Mutating a nanobody against TsaE

A methionine stands on a helix of the target, close to a glutamate and beside a run of β-strands. The target is TsaE, a tRNA threonylcarbamoyladenosine biosynthesis protein from an unclassified Candidatus Dependentiae bacterium. Structures and outcomes alike came from computation, and no affinity was measured.

Target: MIANKPIIYSLQELKNVVDSIHAQLQTCNVFTFTGPLGVGKTTLIRALLKKCGIEQSITSPTFTYVNIYKDNQGNTFHHFDLYRLNSLHDFVAAGFDEYLYLPNSWSFIEWPEIIMPILTHAVCHIVLDYDDSRRSLTMQIIK

Starting nanobody: QVQLQESGGGLVQPGGSLRLSCAASGTGALLLNLGWYRQAPGKERELVASIISNILPIYAESVEGRFTISRDNVKNTLYLQMNSLKPEDTAMYYCRDIRDDSWGQGTQVTVSS

Numbering is sequential along each chain, with no antibody scheme. Every mutation was in the binder, and each step was compared with the reference, the best design up to that point.

Consider first Ser53→Met/Leu56→Phe, in CDR2. Ser53 had hydrogen-bonded to the backbone of target Glu113 and leaned on Met116, while Leu56 lay against target Met116, His125 and Gln140. Predicted affinity was sharply lowered. The variant found no reliable binding position, perhaps because larger side chains crowded the helix.

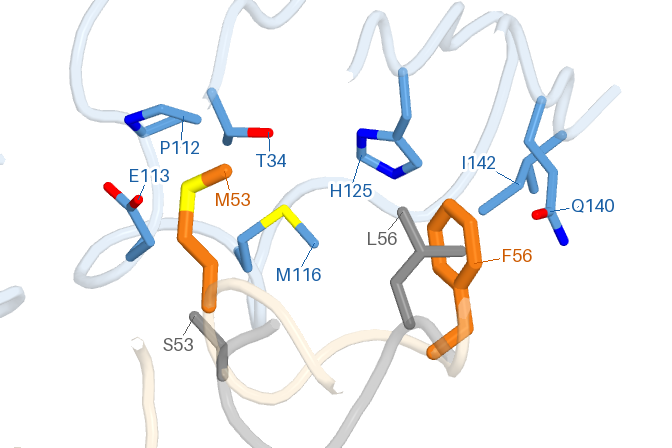
Ser53→Met/Leu56→Phe overlaid on the earlier pose near target Glu113, Met116 and His125, with old side chains gray, new ones orange and target residues blue. Here and below, any dashes link polar atoms that lie close in one sampled model; some don't hold up in repeat predictions, and the text doesn't count them.

The next step was Leu32→His/Ile58→Tyr. Leu32, in CDR1, had touched target Glu113, and Ile58, in CDR2, had rested on target Val127. The computed verdict was strongly destabilizing for binding. No dependable complex emerged, and either ring may have fitted poorly where a branched aliphatic group had been.

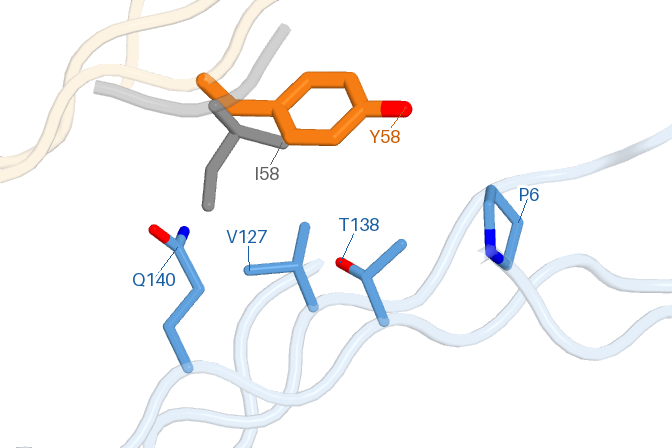
Ile58→Tyr near target Val127, Thr138 and Gln140.

Leu32→Glu/Leu56→Phe/Ile58→Leu/Ile98→Tyr changed those three aliphatic residues again, along with a CDR3 contact to target Pro36. If these mutations were made, the model suggested, binding would be badly compromised. The pose became uncertain. Repulsion between binder Glu32 and target Glu113 was plausible, but the four changes could not be separated.

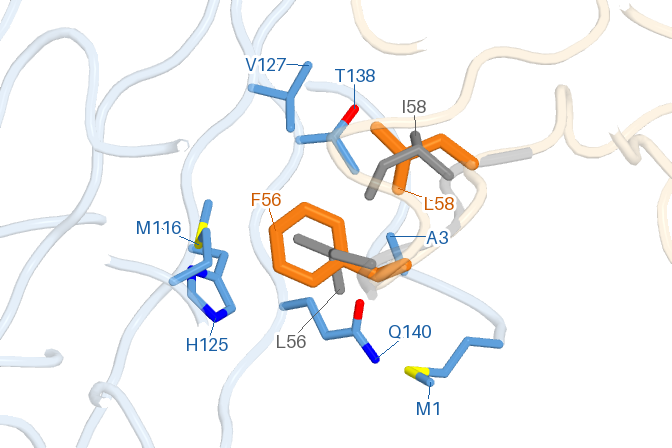
Leu56→Phe/Ile58→Leu near target Met116, His125 and Val127.

In Pro57→Asn/Arg99→Trp, the proline had only grazed target Gln140. Arg99, in CDR3, had formed a salt bridge with target Glu113, hydrogen-bonded to the Tyr83 backbone and lain against Tyr83 and Trp111. After this step, the binder was predicted to bind far more loosely. It had no settled placement, possibly because tryptophan could not replace arginine's charge and reach.

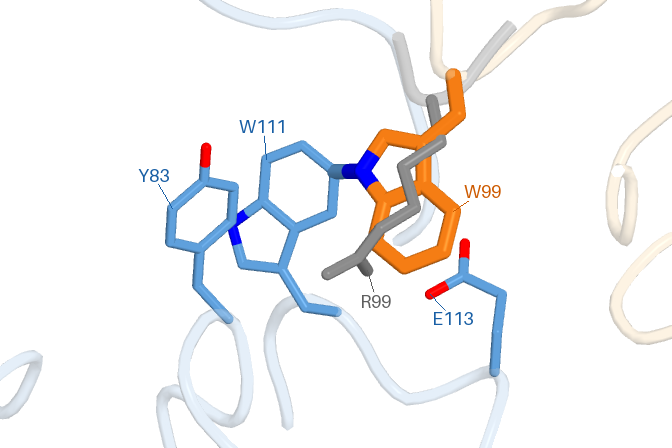
Arg99→Trp near target Tyr83, Trp111 and Glu113.

Pro57→Ile/Ile58→Gln replaced the neighbors that met target Gln140 and Val127. The takeaway was that predicted binding improved, and this became the reference. Ile57 made a backbone hydrogen bond to target Gln140, perhaps using the amide hydrogen that proline lacks. Gln58 kept the Val127 contact and hydrogen-bonded to target Thr138, while binder Asn33 gained a hydrogen bond to target Glu113.

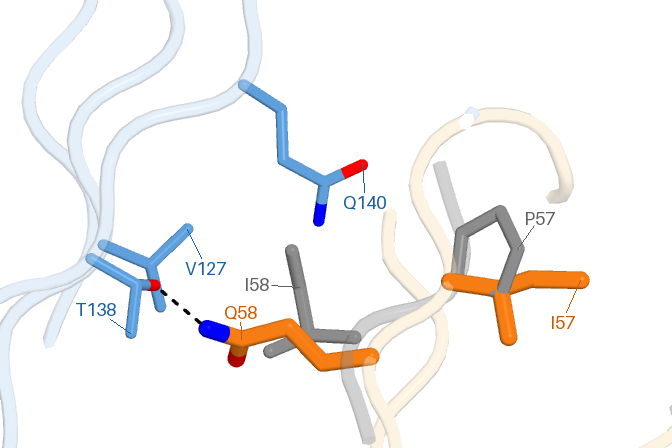
Pro57→Ile/Ile58→Gln near target Val127, Thr138 and Gln140.

Ile52→Met/Arg99→Tyr followed. Ile52 had sat against target Thr34, Glu113 and Met116, and Arg99 still met target Tyr83 and Trp111. With these mutations, the modelled binder appeared to hold the target much less tightly. Its position was unresolved. An aromatic ring may again have been a poor substitute for arginine, though Met52 could also have contributed.

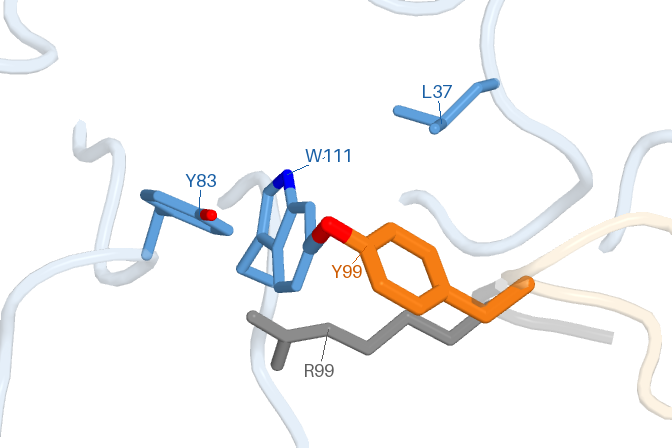
Arg99→Tyr near target Leu37, Tyr83 and Trp111.

Gln58→His/Arg96→Val replaced the side chain spanning target Val127 and Thr138, and the CDR3 arginine paired with target Asp129. Relative to the reference, computed affinity fell steeply. No trustworthy pose remained. Valine cannot form a salt bridge, which was one likely cost.

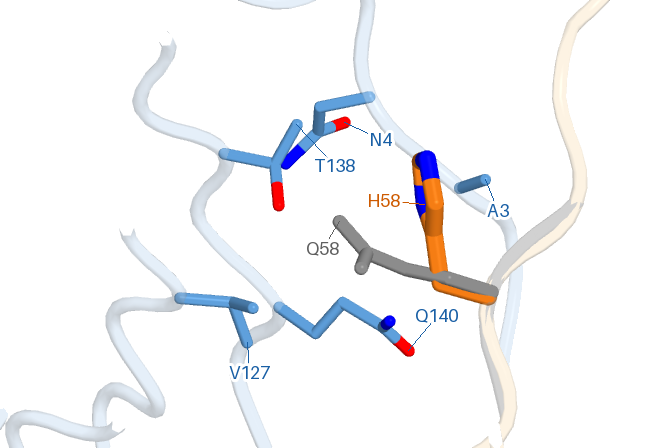
Gln58→His overlaid on the earlier pose near target Val127, Thr138 and Gln140.

Ile57→Pro/Asp100→Tyr altered the residue whose backbone bonded to target Gln140, plus an aspartate with no steady contact. The step was predicted to be heavily destabilizing for binding. Pro57 lost steady contact and Tyr100 merely brushed target Tyr83, while binder contacts with target Pro36, Asp129 and Thr138 thinned. The lost backbone bond was a likely contributor.

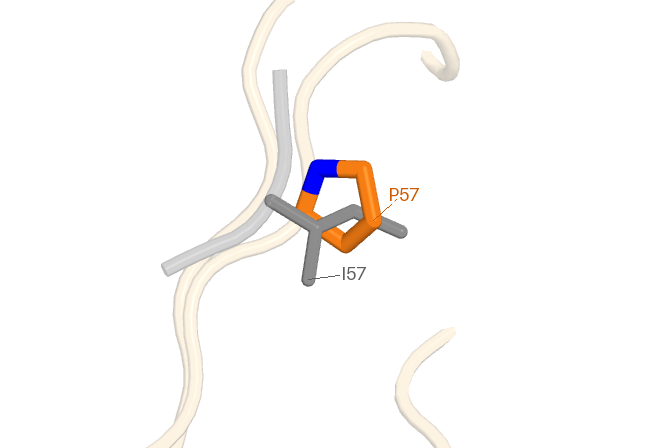
Ile57→Pro, with no target residue close enough to be drawn.

Next came Leu56→Val/Gln58→Trp/Arg96→Lys/Arg99→His. The old residues had touched, in order, target Met1, His125 and Gln140; Val127 and Thr138; Asp129; and Tyr83 and Trp111. Were these mutations made, binding would probably be severely compromised, according to the prediction. The binder could not be placed with confidence. Lysine preserved the charge at 96, but with so much altered, its adequacy remained unknown.

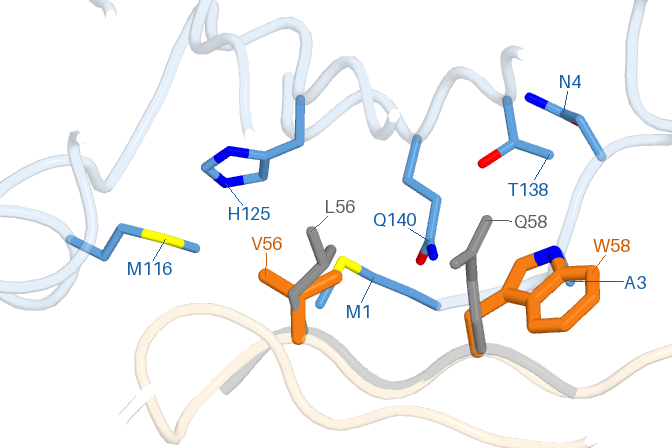
Leu56→Val/Gln58→Trp overlaid on the earlier pose near target Met1, His125 and Thr138.

Asn33→Tyr/Asn54→Asp/Ile57→Pro/Gln58→Ile changed the residues hydrogen-bonded to target Glu113, Gln140 and Thr138, along with Asn54, which had no steady partner. Afterward, the binder was expected to bind much more loosely. Tyr33 lay on target Thr34, Asp54 stayed free, Pro57 skimmed Gln140 and Ile58 held only Val127. All three hydrogen bonds were gone, which probably mattered collectively.

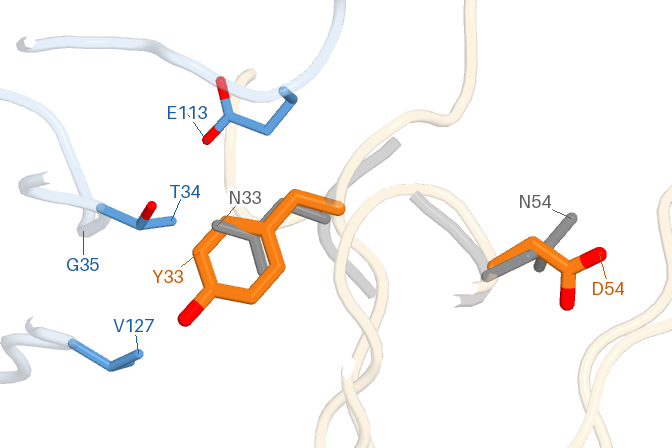
Asn33→Tyr/Asn54→Asp near target Thr34, Gly35 and Glu113.

Leu30→Pro/Gln58→Leu paired a CDR1 residue lacking steady contact with the glutamine bonded to target Thr138. Here predicted binding improved, and the variant became the reference. Leu58 covered target Val127 and Thr138 without the hydrogen bond, suggesting that nonpolar contact sufficed, although Leu58 had also appeared in an earlier losing combination. Pro30 made no steady contact but might have stiffened its loop.

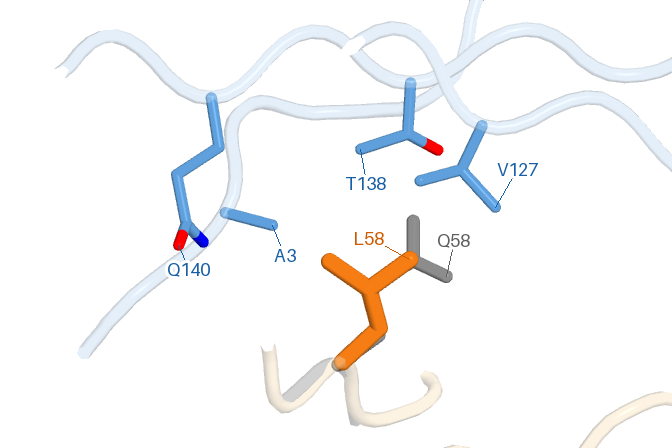
Gln58→Leu near target Ala3, Val127 and Thr138.

In Ala29→Glu/Pro30→Ile/Ile55→Val/Leu58→Arg, the first two residues had no steady partners, Ile55 had rested on target Met116 and Pro117, and Leu58 on target Val127 and Thr138. With these mutations, the binder appeared in the model to bind less tightly. Positions 29 and 30 stayed free, and Val55 kept both contacts. Arg58 hydrogen-bonded to Thr138, but it and binder Ile52 both left Val127, so lost hydrophobic contact may have been the cost.

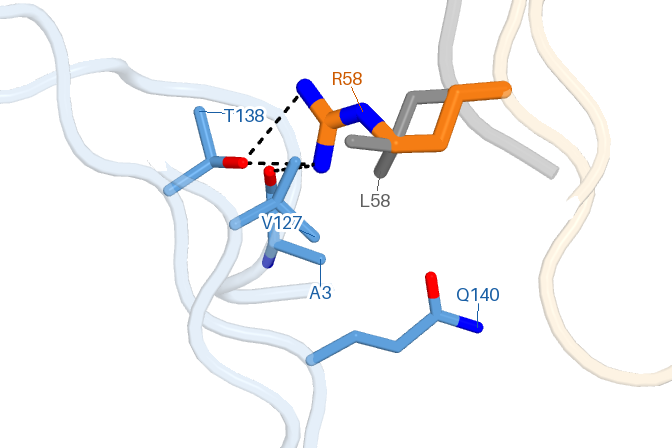
Leu58→Arg near target Val127, Thr138 and Gln140.

Consider now Asn33→Ala/Ser53→Gly/Ile55→Val/Asp101→Asn. Asn33 and Ser53 had hydrogen-bonded to target Glu113, Ile55 had covered target Met116 and Pro117, and Asp101 had no steady contact. Predicted affinity was raised, and all four were carried forward. Ala33 and Gly53 only brushed the helix, Val55 kept its partners and Asn101 reached target Pro36. Binder Tyr37 let go of target Asp129, but the backbones of binder Ile57 and Tyr59 bonded to that of target Met1. Smaller side chains may have let CDR2 settle into this strand-like pairing.

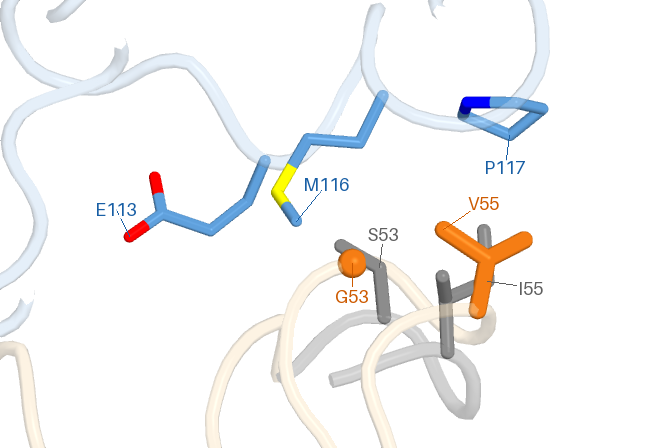
Ser53→Gly/Ile55→Val near target Glu113, Met116 and Pro117.

Val55→Ala/Ile57→Val shortened the residue on target Met116 and Pro117 and the one bonded to target Met1. The computed verdict was roughly neutral for binding, so the reference stood. Ala55 lost Pro117 but kept Met116, and binder Leu32 gained target Ile114. Val57 retained its hydrogen bond, as would be expected of a backbone interaction.

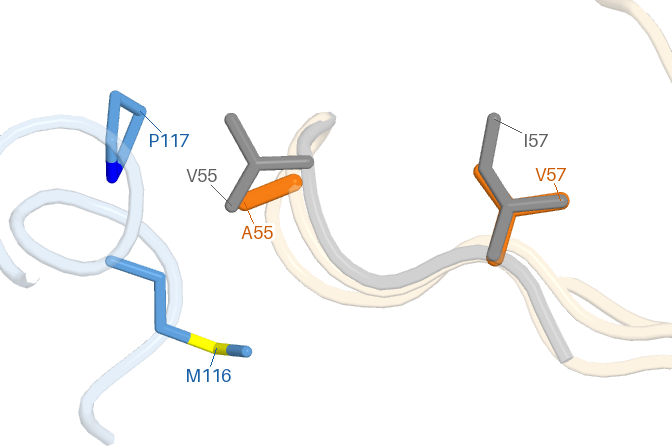
Val55→Ala/Ile57→Val near target Met116 and Pro117.

Leu58→Glu/Arg96→Ile replaced the leucine now lying on target Met1 and Gln140, and the arginine paired with target Asp129. If they were made, predicted binding would be greatly compromised. No convincing complex formed. A charge on a largely nonpolar patch and a lost salt bridge were both plausible causes.

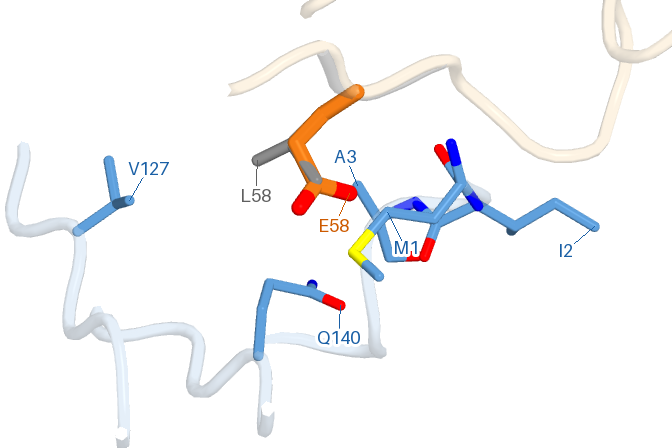
Leu58→Glu overlaid on the earlier pose near target Met1, Val127 and Gln140.

The best design overall carried Leu30→Pro/Asn33→Ala/Ser53→Gly/Ile55→Val/Pro57→Ile/Ile58→Leu/Asp101→Asn. Its modelled interface was confident, and its predicted binding was far better than that of the start.

Final nanobody: QVQLQESGGGLVQPGGSLRLSCAASGTGAPLLALGWYRQAPGKERELVASIIGNVLILYAESVEGRFTISRDNVKNTLYLQMNSLKPEDTAMYYCRDIRDNSWGQGTQVTVSS

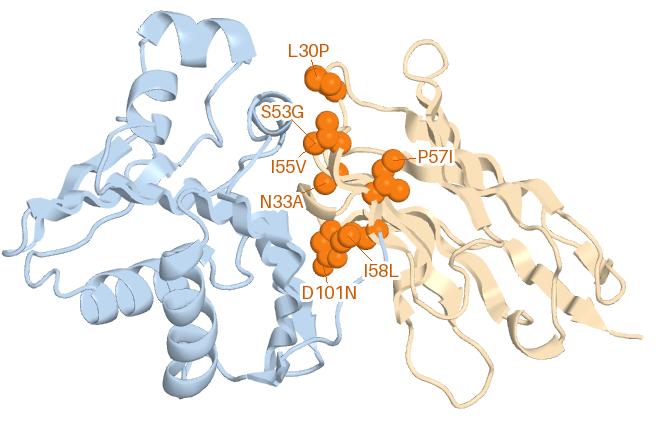
The final complex, with the target pale blue, the binder pale orange and side chains that differ from the start as orange spheres.

The predictions favored aliphatic binder residues at 52, 55 and 56, around target Met116 and neighboring Thr34, Pro117, His125 and Val127, with Leu32 against target Glu113. They favored small residues at binder 33 and 53, isoleucine or valine at 57 with its backbone free to pair with the target's N-terminus alongside Tyr59, and leucine at 58. Binder Arg96 met target Asp129, and Arg99 met target Glu113 and Trp111. Every variant that replaced either arginine fared far worse.

The predictions disfavored variants with proline restored at 57, aromatic or charged residues at 58, or replacements for Leu32, Ile52 or Leu56. No mutation was tried alone, so these preferences remained inferences. Binder Glu44 still sat near the like charges of target Asp131 and Asp132, and was never varied.